An aspartate on a strand of NAD kinase from Syntrophomonas wolfei subsp. wolfei offers both its backbone and its charged side chain to an antibody Fv, meeting the third CDR of each chain. All structures and outcomes here are computed rather than measured, with each substitution's effect inferred from a predicted complex.

Target: MKIILVNNRFKENTEKKAQEIAGQLSALNVEVIIDNGLDEPYAGTVDFIMVLGGDGTMLRAARRYGQRAIPVLGVNMGTVGFLSNIEINELAEYLPLILREEYSLEARMMLEVAVFQQQSLLTRVFCLNELLLRSNSPRMLSFALEISGQKLEPYRGDGLIVSTTTGSTAYSLSAGGPIADPQLDAFIVTPVASHIINKRPLVVSPEREISLHLLEEREAIIGIDGQIKMDFGAENRVLIKRAPHPLLMVNLKAKPFFTSIDRSLQRQ

Starting binder: VH: QVQLVQSGAEVKKPGASVKVSCKGSGYTFTGYYMYWVRQAPGQGLEWIGVIDPDSGGTTYNQKFKDRATMTVDKSISTAYMELSRLRSDDTAVYYCARGHEYETYLDYFDLWGQGTLVTVSS VL: DIVMTQSPDSLAVSLGERATINCKSSQSVLYDYDNKNYLTWYQQKPGQPPKLLIYWASYRESGVPDRFSGSGSGTDFTLTISSLQAEDVAVYHCQQYYSTPLTFGQGTKLEIK

The predicted pose of the binder on its target:
Amino acid sequence: MKIILVNNRFKENTEKKAQEIAGQLSALNVEVIIDNGLDEPYAGTVDFIMVLGGDGTMLRAARRYGQRAIPVLGVNMGTVGFLSNIEINELAEYLPLILREEYSLEARMMLEVAVFQQQSLLTRVFCLNELLLRSNSPRMLSFALEISGQKLEPYRGDGLIVSTTTGSTAYSLSAGGPIADPQLDAFIVTPVASHIINKRPLVVSPEREISLHLLEEREAIIGIDGQIKMDFGAENRVLIKRAPHPLLMVNLKAKPFFTSIDRSLQRQ
Amino acid sequence: QVQLVQSGAEVKKPGASVKVSCKGSGYTFTGYYMYWVRQAPGQGLEWIGVIDPDSGGTTYNQKFKDRATMTVDKSISTAYMELSRLRSDDTAVYYCARGHEYETYLDYFDLWGQGTLVTVSS
Amino acid sequence: DIVMTQSPDSLAVSLGERATINCKSSQSVLYDYDNKNYLTWYQQKPGQPPKLLIYWASYRESGVPDRFSGSGSGTDFTLTISSLQAEDVAVYHCQQYYSTPLTFGQGTKLEIK
Repeated sequence: MKIILVNNRFKENTEKKAQEIAGQLSALNVEVIIDNGLDEPYAGTVDFIMVLGGDGTMLRAARRYGQRAIPVLGVNMGTVGFLSNIEINELAEYLPLILREEYSLEARMMLEVAVFQQQSLLTRVFCLNELLLRSNSPRMLSFALEISGQKLEPYRGDGLIVSTTTGSTAYSLSAGGPIADPQLDAFIVTPVASHIINKRPLVVSPEREISLHLLEEREAIIGIDGQIKMDFGAENRVLIKRAPHPLLMVNLKAKPFFTSIDRSLQRQ
Repeated sequence: QVQLVQSGAEVKKPGASVKVSCKGSGYTFTGYYMYWVRQAPGQGLEWIGVIDPDSGGTTYNQKFKDRATMTVDKSISTAYMELSRLRSDDTAVYYCARGHEYETYLDYFDLWGQGTLVTVSS
Repeated sequence: DIVMTQSPDSLAVSLGERATINCKSSQSVLYDYDNKNYLTWYQQKPGQPPKLLIYWASYRESGVPDRFSGSGSGTDFTLTISSLQAEDVAVYHCQQYYSTPLTFGQGTKLEIK
């Protein structure tokens, strides 16, 4: 059995713990690849991914490995979040089940984001939570949203969020978007500080294509999962689709979404 | 050994073009953005542009947009930068550099080529 | 374009003493969505390409000695060498990567007094 152990090098406690867990797994004849974020993603075949840390570390793991259809387990290391399944102090209890593959999987929709300059593809990335388009100055943006070729009335405001249902409890929520059941596949399109009357959040079929471009020259940015930043200007266009594969999240411990969201939101 | 190796020094006349090569080795060439930066004698560093070696997608500093052309040959892990209509103030050392992050071009450079001196004189 | 201004243009510091180099950006390079400063420091010795020292304003690259440290946020940044060594004689550059065009400070030449 070969696993990837994902941590964040900049959080010293997770690095030390990752080495300890890697040693424990190696003693059980499990081959361990450590991904601390500094090197390119491991390209070889693996059976399982274990993420040590909070939601931020899970987001990076999802972007790196989510399209490879590998089970991913979130292990919480002290920060309450939406994407962990077990606590670090419970890992020893659940490790036999992990090794025997005695767990269920929950699929979480991901976004595929393609950024163009004019007609040329600049980059393509995947994300678990959201794409943010926002102004990079005190001035408002004027931008166009198209859904499967259907142009909506122009937007004016600070920007726009296109999120998954998993991302509905992240930045989309702070911007006034709905909380969505993460078992649903959908886009949630949430305006950020819109100055145009009645630009409400939209819930959109995952089969749609979403396109964004600026209607006037302004400095803007695209953010991905709160972690990746790109310039966005009048010569750019972004196209958003459902990713080919969902993130396959491991479920070892029951975590009812609806009862846990009250607790998670009160702590935020 | 992870490295970027550039072509040798060149002397050109005003109005000519120059094409500098940069061969990457010891790492996955298509997995990182490639940047071009120049440094005129006694001056600071100036960014020319960035290319995604996988897609061929480019973003140029507007100052160079009409004269610079960046390309790659993936089969030999080599990037190229061609600067046309050379002027005497294009005399500089031209560097290729590799970005640290593969998901975005808004990045810092963790690996640099040795530099290529281009001298433009009549 | 974000203009990066370093100060001083040159300085001379005695061996074992502290060297301080400043870099100021014309607009903030702190991205509040991820709470990171998009600023890097390079060391460039004569006849050599730049070498990465510090990224995200304060994180030391692997293999860089502990005497190098970066600090600051937003528009004002500092590179500090706590105890100058002979091999630290170089030009030091700051670079922002908050937005394109990517821009550098003009450089600061550090010499032994």

Binder residues carry H: (heavy) or L: (light), and target residues have no prefix. Numbering is sequential along each chain. Each variant is compared with the incumbent, the best design so far.

## H:52 and L:100

True or false: H:Asp52Asn with L:Thr100Tyr strengthens binding?

Prediction: False; binding gets far weaker.

In the starting design, H:Asp52 in CDR-H2 only grazes Leu122, while L:Thr100 in CDR-L3 hydrogen-bonds to Asp231 through both backbone and side chain. The variant cannot be placed reliably. Tyrosine may be too bulky beside Asp231, but this pair alone cannot separate the substitutions.

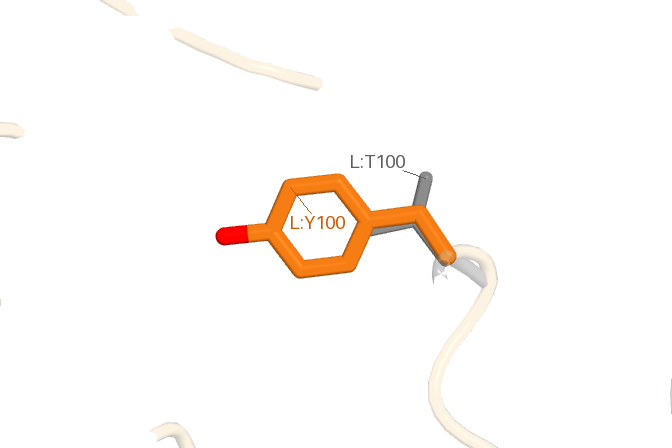
L:Thr100Tyr, old side chain gray and new orange, with the old binder overlaid on the new pose and no target residue (otherwise blue) near enough to draw. Only one of the repeated predictions is pictured each time, with dashes for its possible hydrogen bonds; some don't hold up in repeat predictions, and the text doesn't count them.

## H:52 and H:58

Does the variant with H:Asp52Asn and H:Thr58Ile bind more tightly than the incumbent?

Prediction: Yes, far more tightly.

H:Asn52 hydrogen-bonds to the Leu122 backbone, and H:Tyr33 now does too. H:58, also in CDR-H2, brushes Gln117 and Leu122 either way. Asparagine is the likelier contributor, since its amide can donate a hydrogen bond where aspartate cannot. Both substitutions carry forward, and suspicion for the previous loss falls on L:Tyr100.

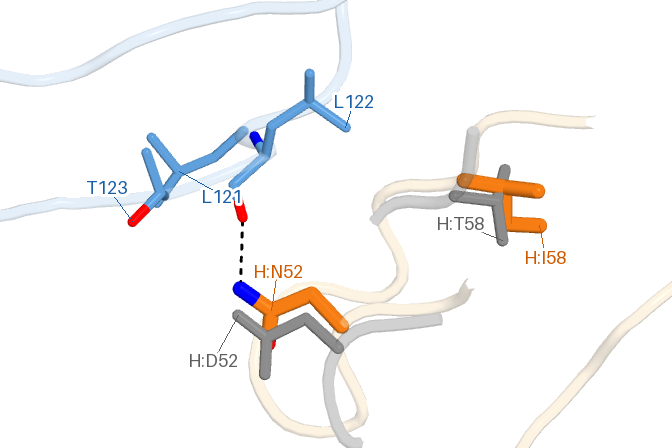
H:Asp52Asn and H:Thr58Ile beside Leu121, Leu122 and Thr123.

## H:58 and an acid at H:100

Does H:Ile58Thr with H:His100Asp tend to improve or spoil binding?

Prediction: It seems to do neither.

H:His100 in CDR-H3 has no lasting contact, whereas aspartate forms a salt bridge with Arg9. The cost of shedding water may cancel that attraction. H:Thr58 remains peripheral, and the incumbent stays.

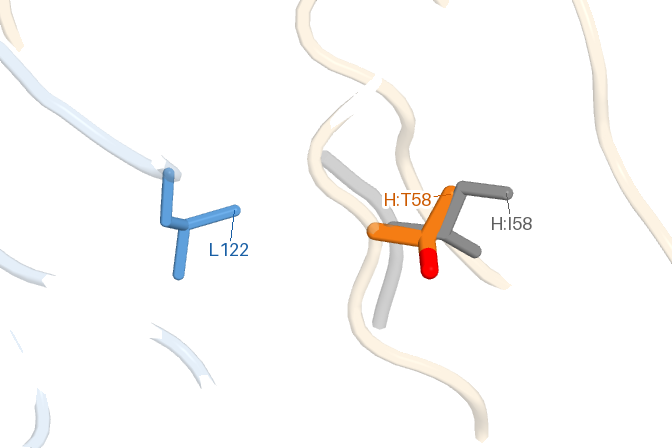
H:Ile58Thr beside Leu122.

## H:58 and a leucine at H:100

Is H:Ile58Thr with H:His100Leu harmful or helpful to the complex?

Prediction: Neither; roughly neutral.

H:Leu100 only skims Leu38, and H:Thr58 keeps the same faint contacts as isoleucine. The incumbent stays, but twice removing H:Ile58 without evident cost points to H:Asn52 as the source of the earlier gain.

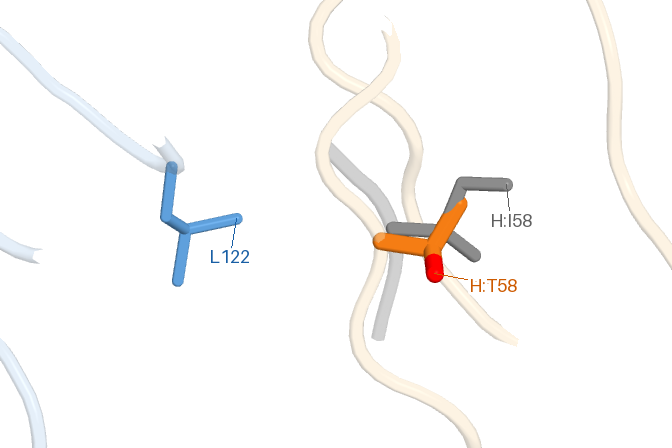
H:Ile58Thr near Leu122.

## H:58 and L:99

What is the binding outcome of H:Ile58Thr with L:Ser99Tyr?

Prediction: A slight improvement.

L:Ser99 in CDR-L3 hardly reaches Lys229 and Asp231. Tyrosine lies against Asn136, Glu219, Ile221 and Asp231 and hydrogen-bonds to the backbones of Ala220 and Phe232. Its hydroxyl-tipped ring plausibly fills space that serine leaves empty, while contacts at H:58 change little. Both substitutions carry forward.

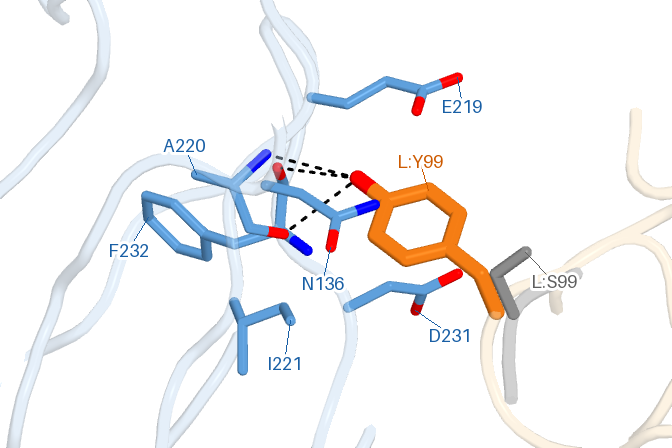
L:Ser99Tyr among Asn136, Glu219, Ala220, Ile221, Asp231 and Phe232.

## L:99 and L:102

If L:Tyr99Ser and L:Leu102Trp go into the binder, is the complex more or less stable?

Prediction: Slightly less stable.

Serine gives up the tyrosine's packing and hydrogen bonds, and L:102 in CDR-L3 has no persistent target contact with either side chain. H:Glu103 also loses its salt bridge to Arg63 and its packing against Val125 and Ile228. Either substitution could contribute, and neither is kept.

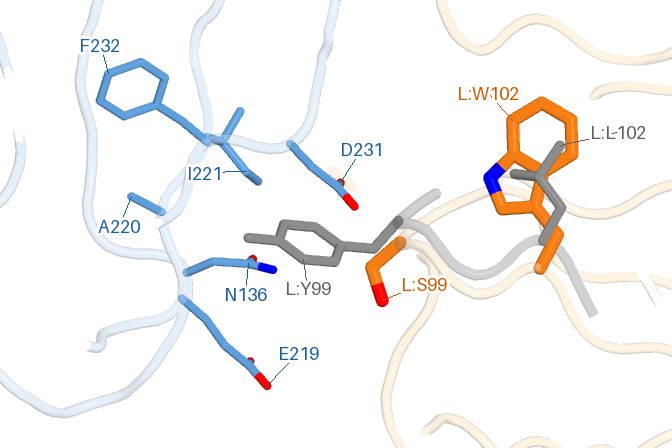
L:Tyr99Ser and L:Leu102Trp, with target residues including Ile221 and Asp231.

## L:34 and L:99

True or false: L:Asp34Thr with L:Tyr99Ser strengthens binding?

Prediction: False; binding is essentially unchanged.

In CDR-L1, L:Asp34 grazes Gly226 and Gln227, whereas threonine settles against Gln227. That packing might offset the lost tyrosine contacts. The incumbent stays.

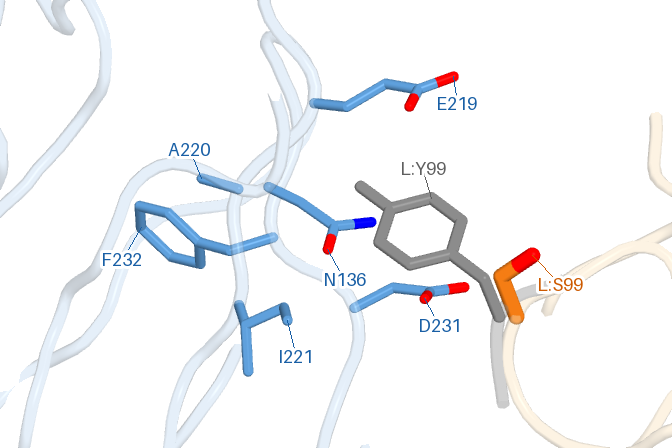
L:Tyr99Ser near Asn136, Ile221 and Asp231.

## H:31 and L:99

Does the variant with H:Gly31Arg and L:Tyr99Ser bind more tightly than the incumbent?

Prediction: No, about as tightly.

H:Gly31 in CDR-H1 makes no regular contact. Arginine reaches Glu40 and Pro41 and forms a salt bridge with Glu40, while the tyrosine's network disappears. The changes may balance, or both may be minor. Neither is adopted.

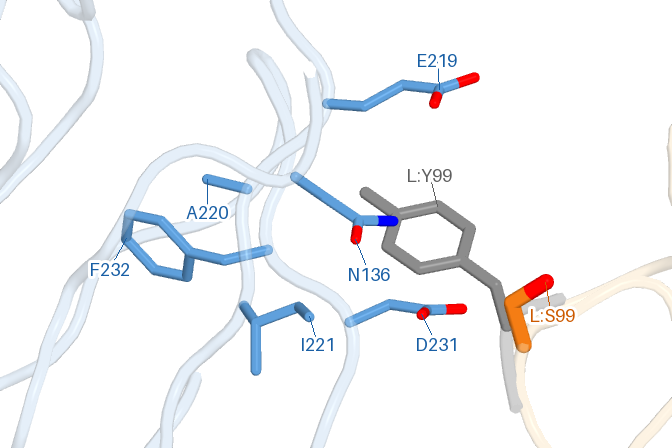
L:Tyr99Ser beside Glu219, Ile221 and Asp231.

## H:99 and L:99

Does H:Gly99Asp with L:Tyr99Ser tend to improve or spoil binding?

Prediction: It spoils it badly.

No dependable pose emerges, and the incumbent stays. L:Tyr99Ser costs little elsewhere, which implicates H:Asp99. Because H:Gly99 has no sustained target contact, lost contacts cannot explain this. Perhaps the base of CDR-H3 cannot accommodate a charged side chain without changing shape.

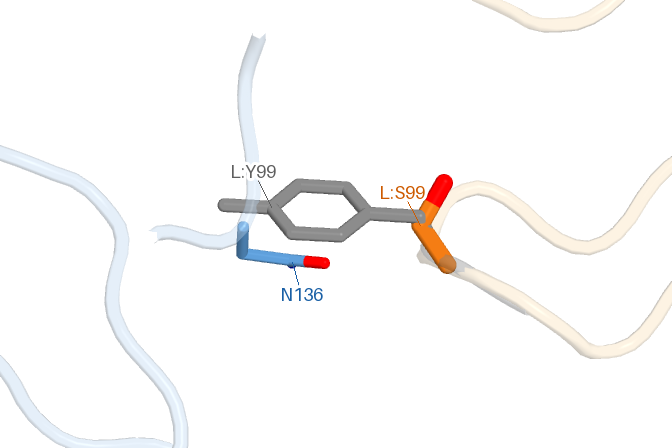
L:Tyr99Ser near Asn136, with the old binder overlaid on the new pose.

## H:33 and H:102

Is H:Tyr33Trp with H:Tyr102Phe harmful or helpful to the complex?

Prediction: Slightly helpful.

In CDR-H1, H:33 trades hydrogen bonds with Thr123 and the Leu122 backbone for packing against both residues, and H:Ser55 picks up a bond to that backbone. In CDR-H3, H:102 leaves Pro41 and just brushes Thr123. The broader tryptophan ring may suit this strand, though neither substitution is tested alone. Both carry forward.

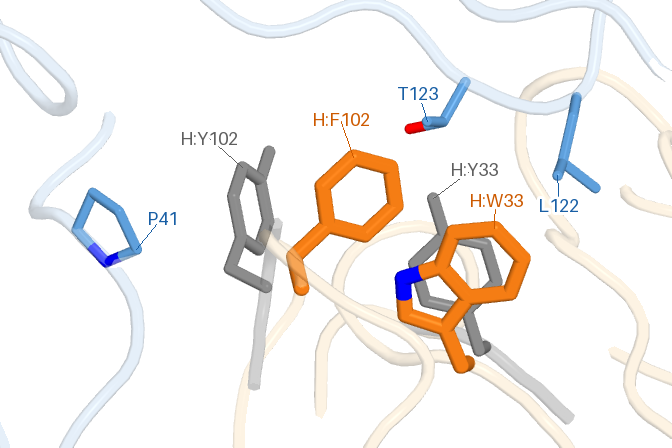
H:Tyr33Trp and H:Tyr102Phe with Pro41, Leu122 and Thr123.

## L:100

What is the binding outcome of L:Thr100Asp?

Prediction: A large reduction.

L:Thr100 rests against Asp231 and hydrogen-bonds to it, whereas the variant has no trustworthy pose. Aspartate removes a hydroxyl donor and probably repels Asp231. Together with the tyrosine result, this suggests a need for a small, neutral donor. Threonine stays.

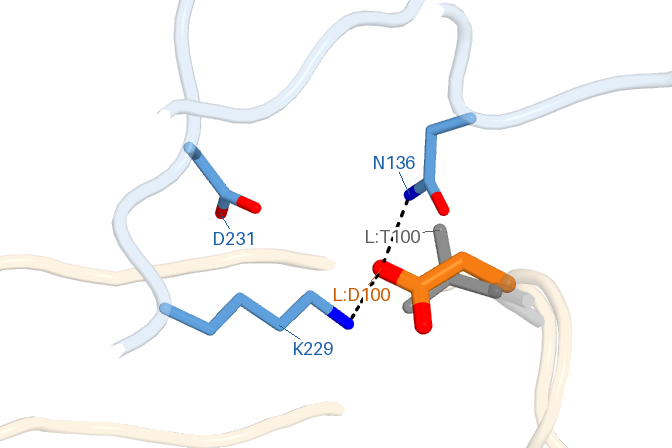
L:Thr100Asp with Asn136, Lys229 and Asp231, the old binder overlaid on the new pose.

## H:59 and L:99

If H:Thr59Lys and L:Tyr99Ser go in, is the complex more or less stable?

Prediction: About equally stable.

H:Thr59 in CDR-H2 only skims Gln117 and Leu122. The longer lysine hydrogen-bonds to Gln117, leans on Leu122 and forms a salt bridge with Asp231, while serine again forfeits the tyrosine's contacts. The incumbent stays.

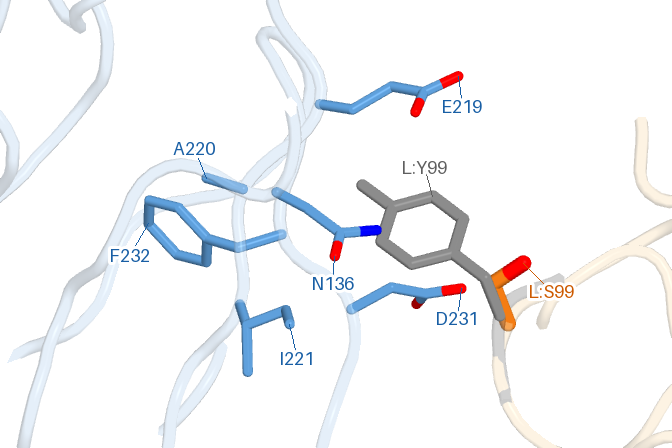
L:Tyr99Ser near Ala220, Asp231 and Phe232.

## H:31 and H:59

True or false: H:Gly31Asn with H:Thr59Lys strengthens binding?

Prediction: False; binding is essentially unchanged.

H:Asn31 adds a hydrogen bond to Glu40. H:Lys59 bonds to Gln117 and pairs with both Asp231 and Glu235. Even with L:Tyr99 present, these additions bring no predicted gain, perhaps because water serves these groups equally well. Neither is kept.

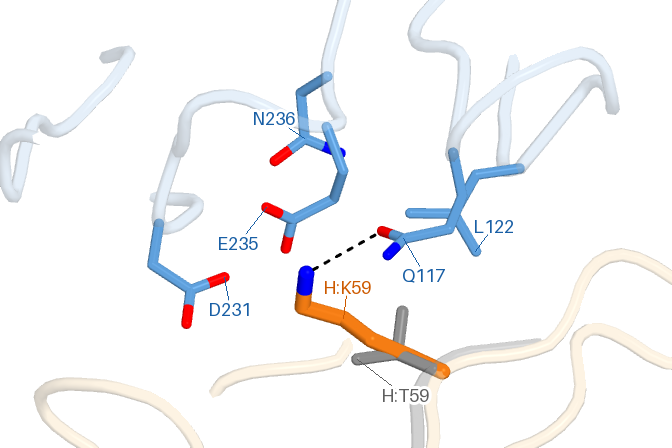
H:Thr59Lys among Gln117, Leu122, Asp231, Glu235 and Asn236.

## H:59

Does the variant with H:Thr59Lys alone bind more tightly than the incumbent?

Prediction: No, binding is essentially unchanged.

Lysine again replaces faint contacts with bonds to Gln117, Asp231 and Glu235, but packing is lost between H:Glu103 and Arg63, H:Leu106 and Asp231, and L:Trp56 and Phe10. The incumbent stays. Since lysine appears neutral with or without L:Tyr99, the tyrosine's contribution is probably small.

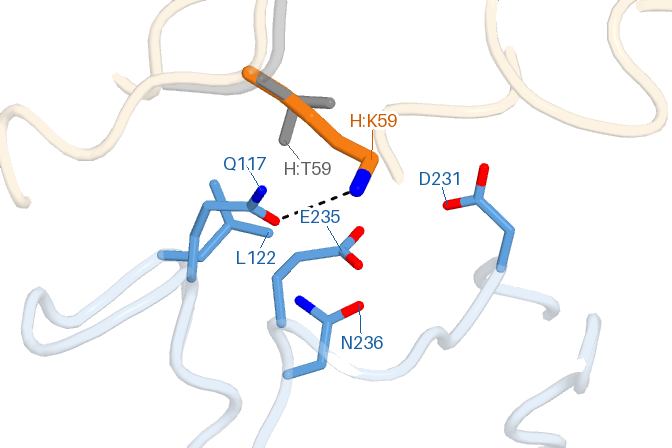
H:Thr59Lys beside Gln117, Asp231 and Glu235.

## What the target favors

The best design carries H:Tyr33Trp, H:Asp52Asn, H:Tyr102Phe and L:Ser99Tyr, and is predicted to bind far better than the start.

Final binder: VH: QVQLVQSGAEVKKPGASVKVSCKGSGYTFTGYWMYWVRQAPGQGLEWIGVINPDSGGTTYNQKFKDRATMTVDKSISTAYMELSRLRSDDTAVYYCARGHEFETYLDYFDLWGQGTLVTVSS VL: DIVMTQSPDSLAVSLGERATINCKSSQSVLYDYDNKNYLTWYQQKPGQPPKLLIYWASYRESGVPDRFSGSGSGTDFTLTISSLQAEDVAVYHCQQYYYTPLTFGQGTKLEIK

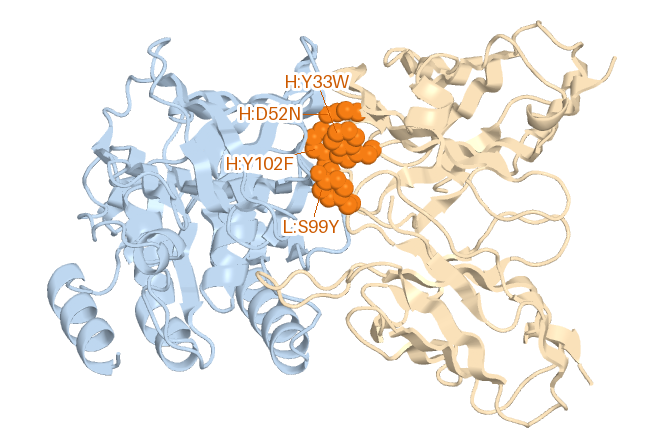
The whole final complex, target pale blue and binder pale orange, with side chains that differ from the start as orange spheres.

The modelled interface centres on the strand from Ile228 to Asp231, held by H:Thr104, H:Tyr105, H:Leu106, L:Tyr98 and L:Thr100. Around it, H:Glu103 pairs with Arg63, L:Asp32 pairs with Arg134, and L:Tyr55, L:Trp56 and L:Tyr59 gather around Phe10. Of these binder positions, only L:100 is varied here.

The predictions most clearly favor a neutral amide at H:52 facing the Leu122 backbone, a small hydroxyl side chain at L:100 facing Asp231, and glycine at H:99. They slightly favor tyrosine at L:99 and the combination of H:Trp33 with H:Phe102. They disfavor aspartate at L:100, and probably tyrosine there and aspartate at H:99. Extra salt bridges from H:31, H:59 or H:100 bring no clear predicted gain.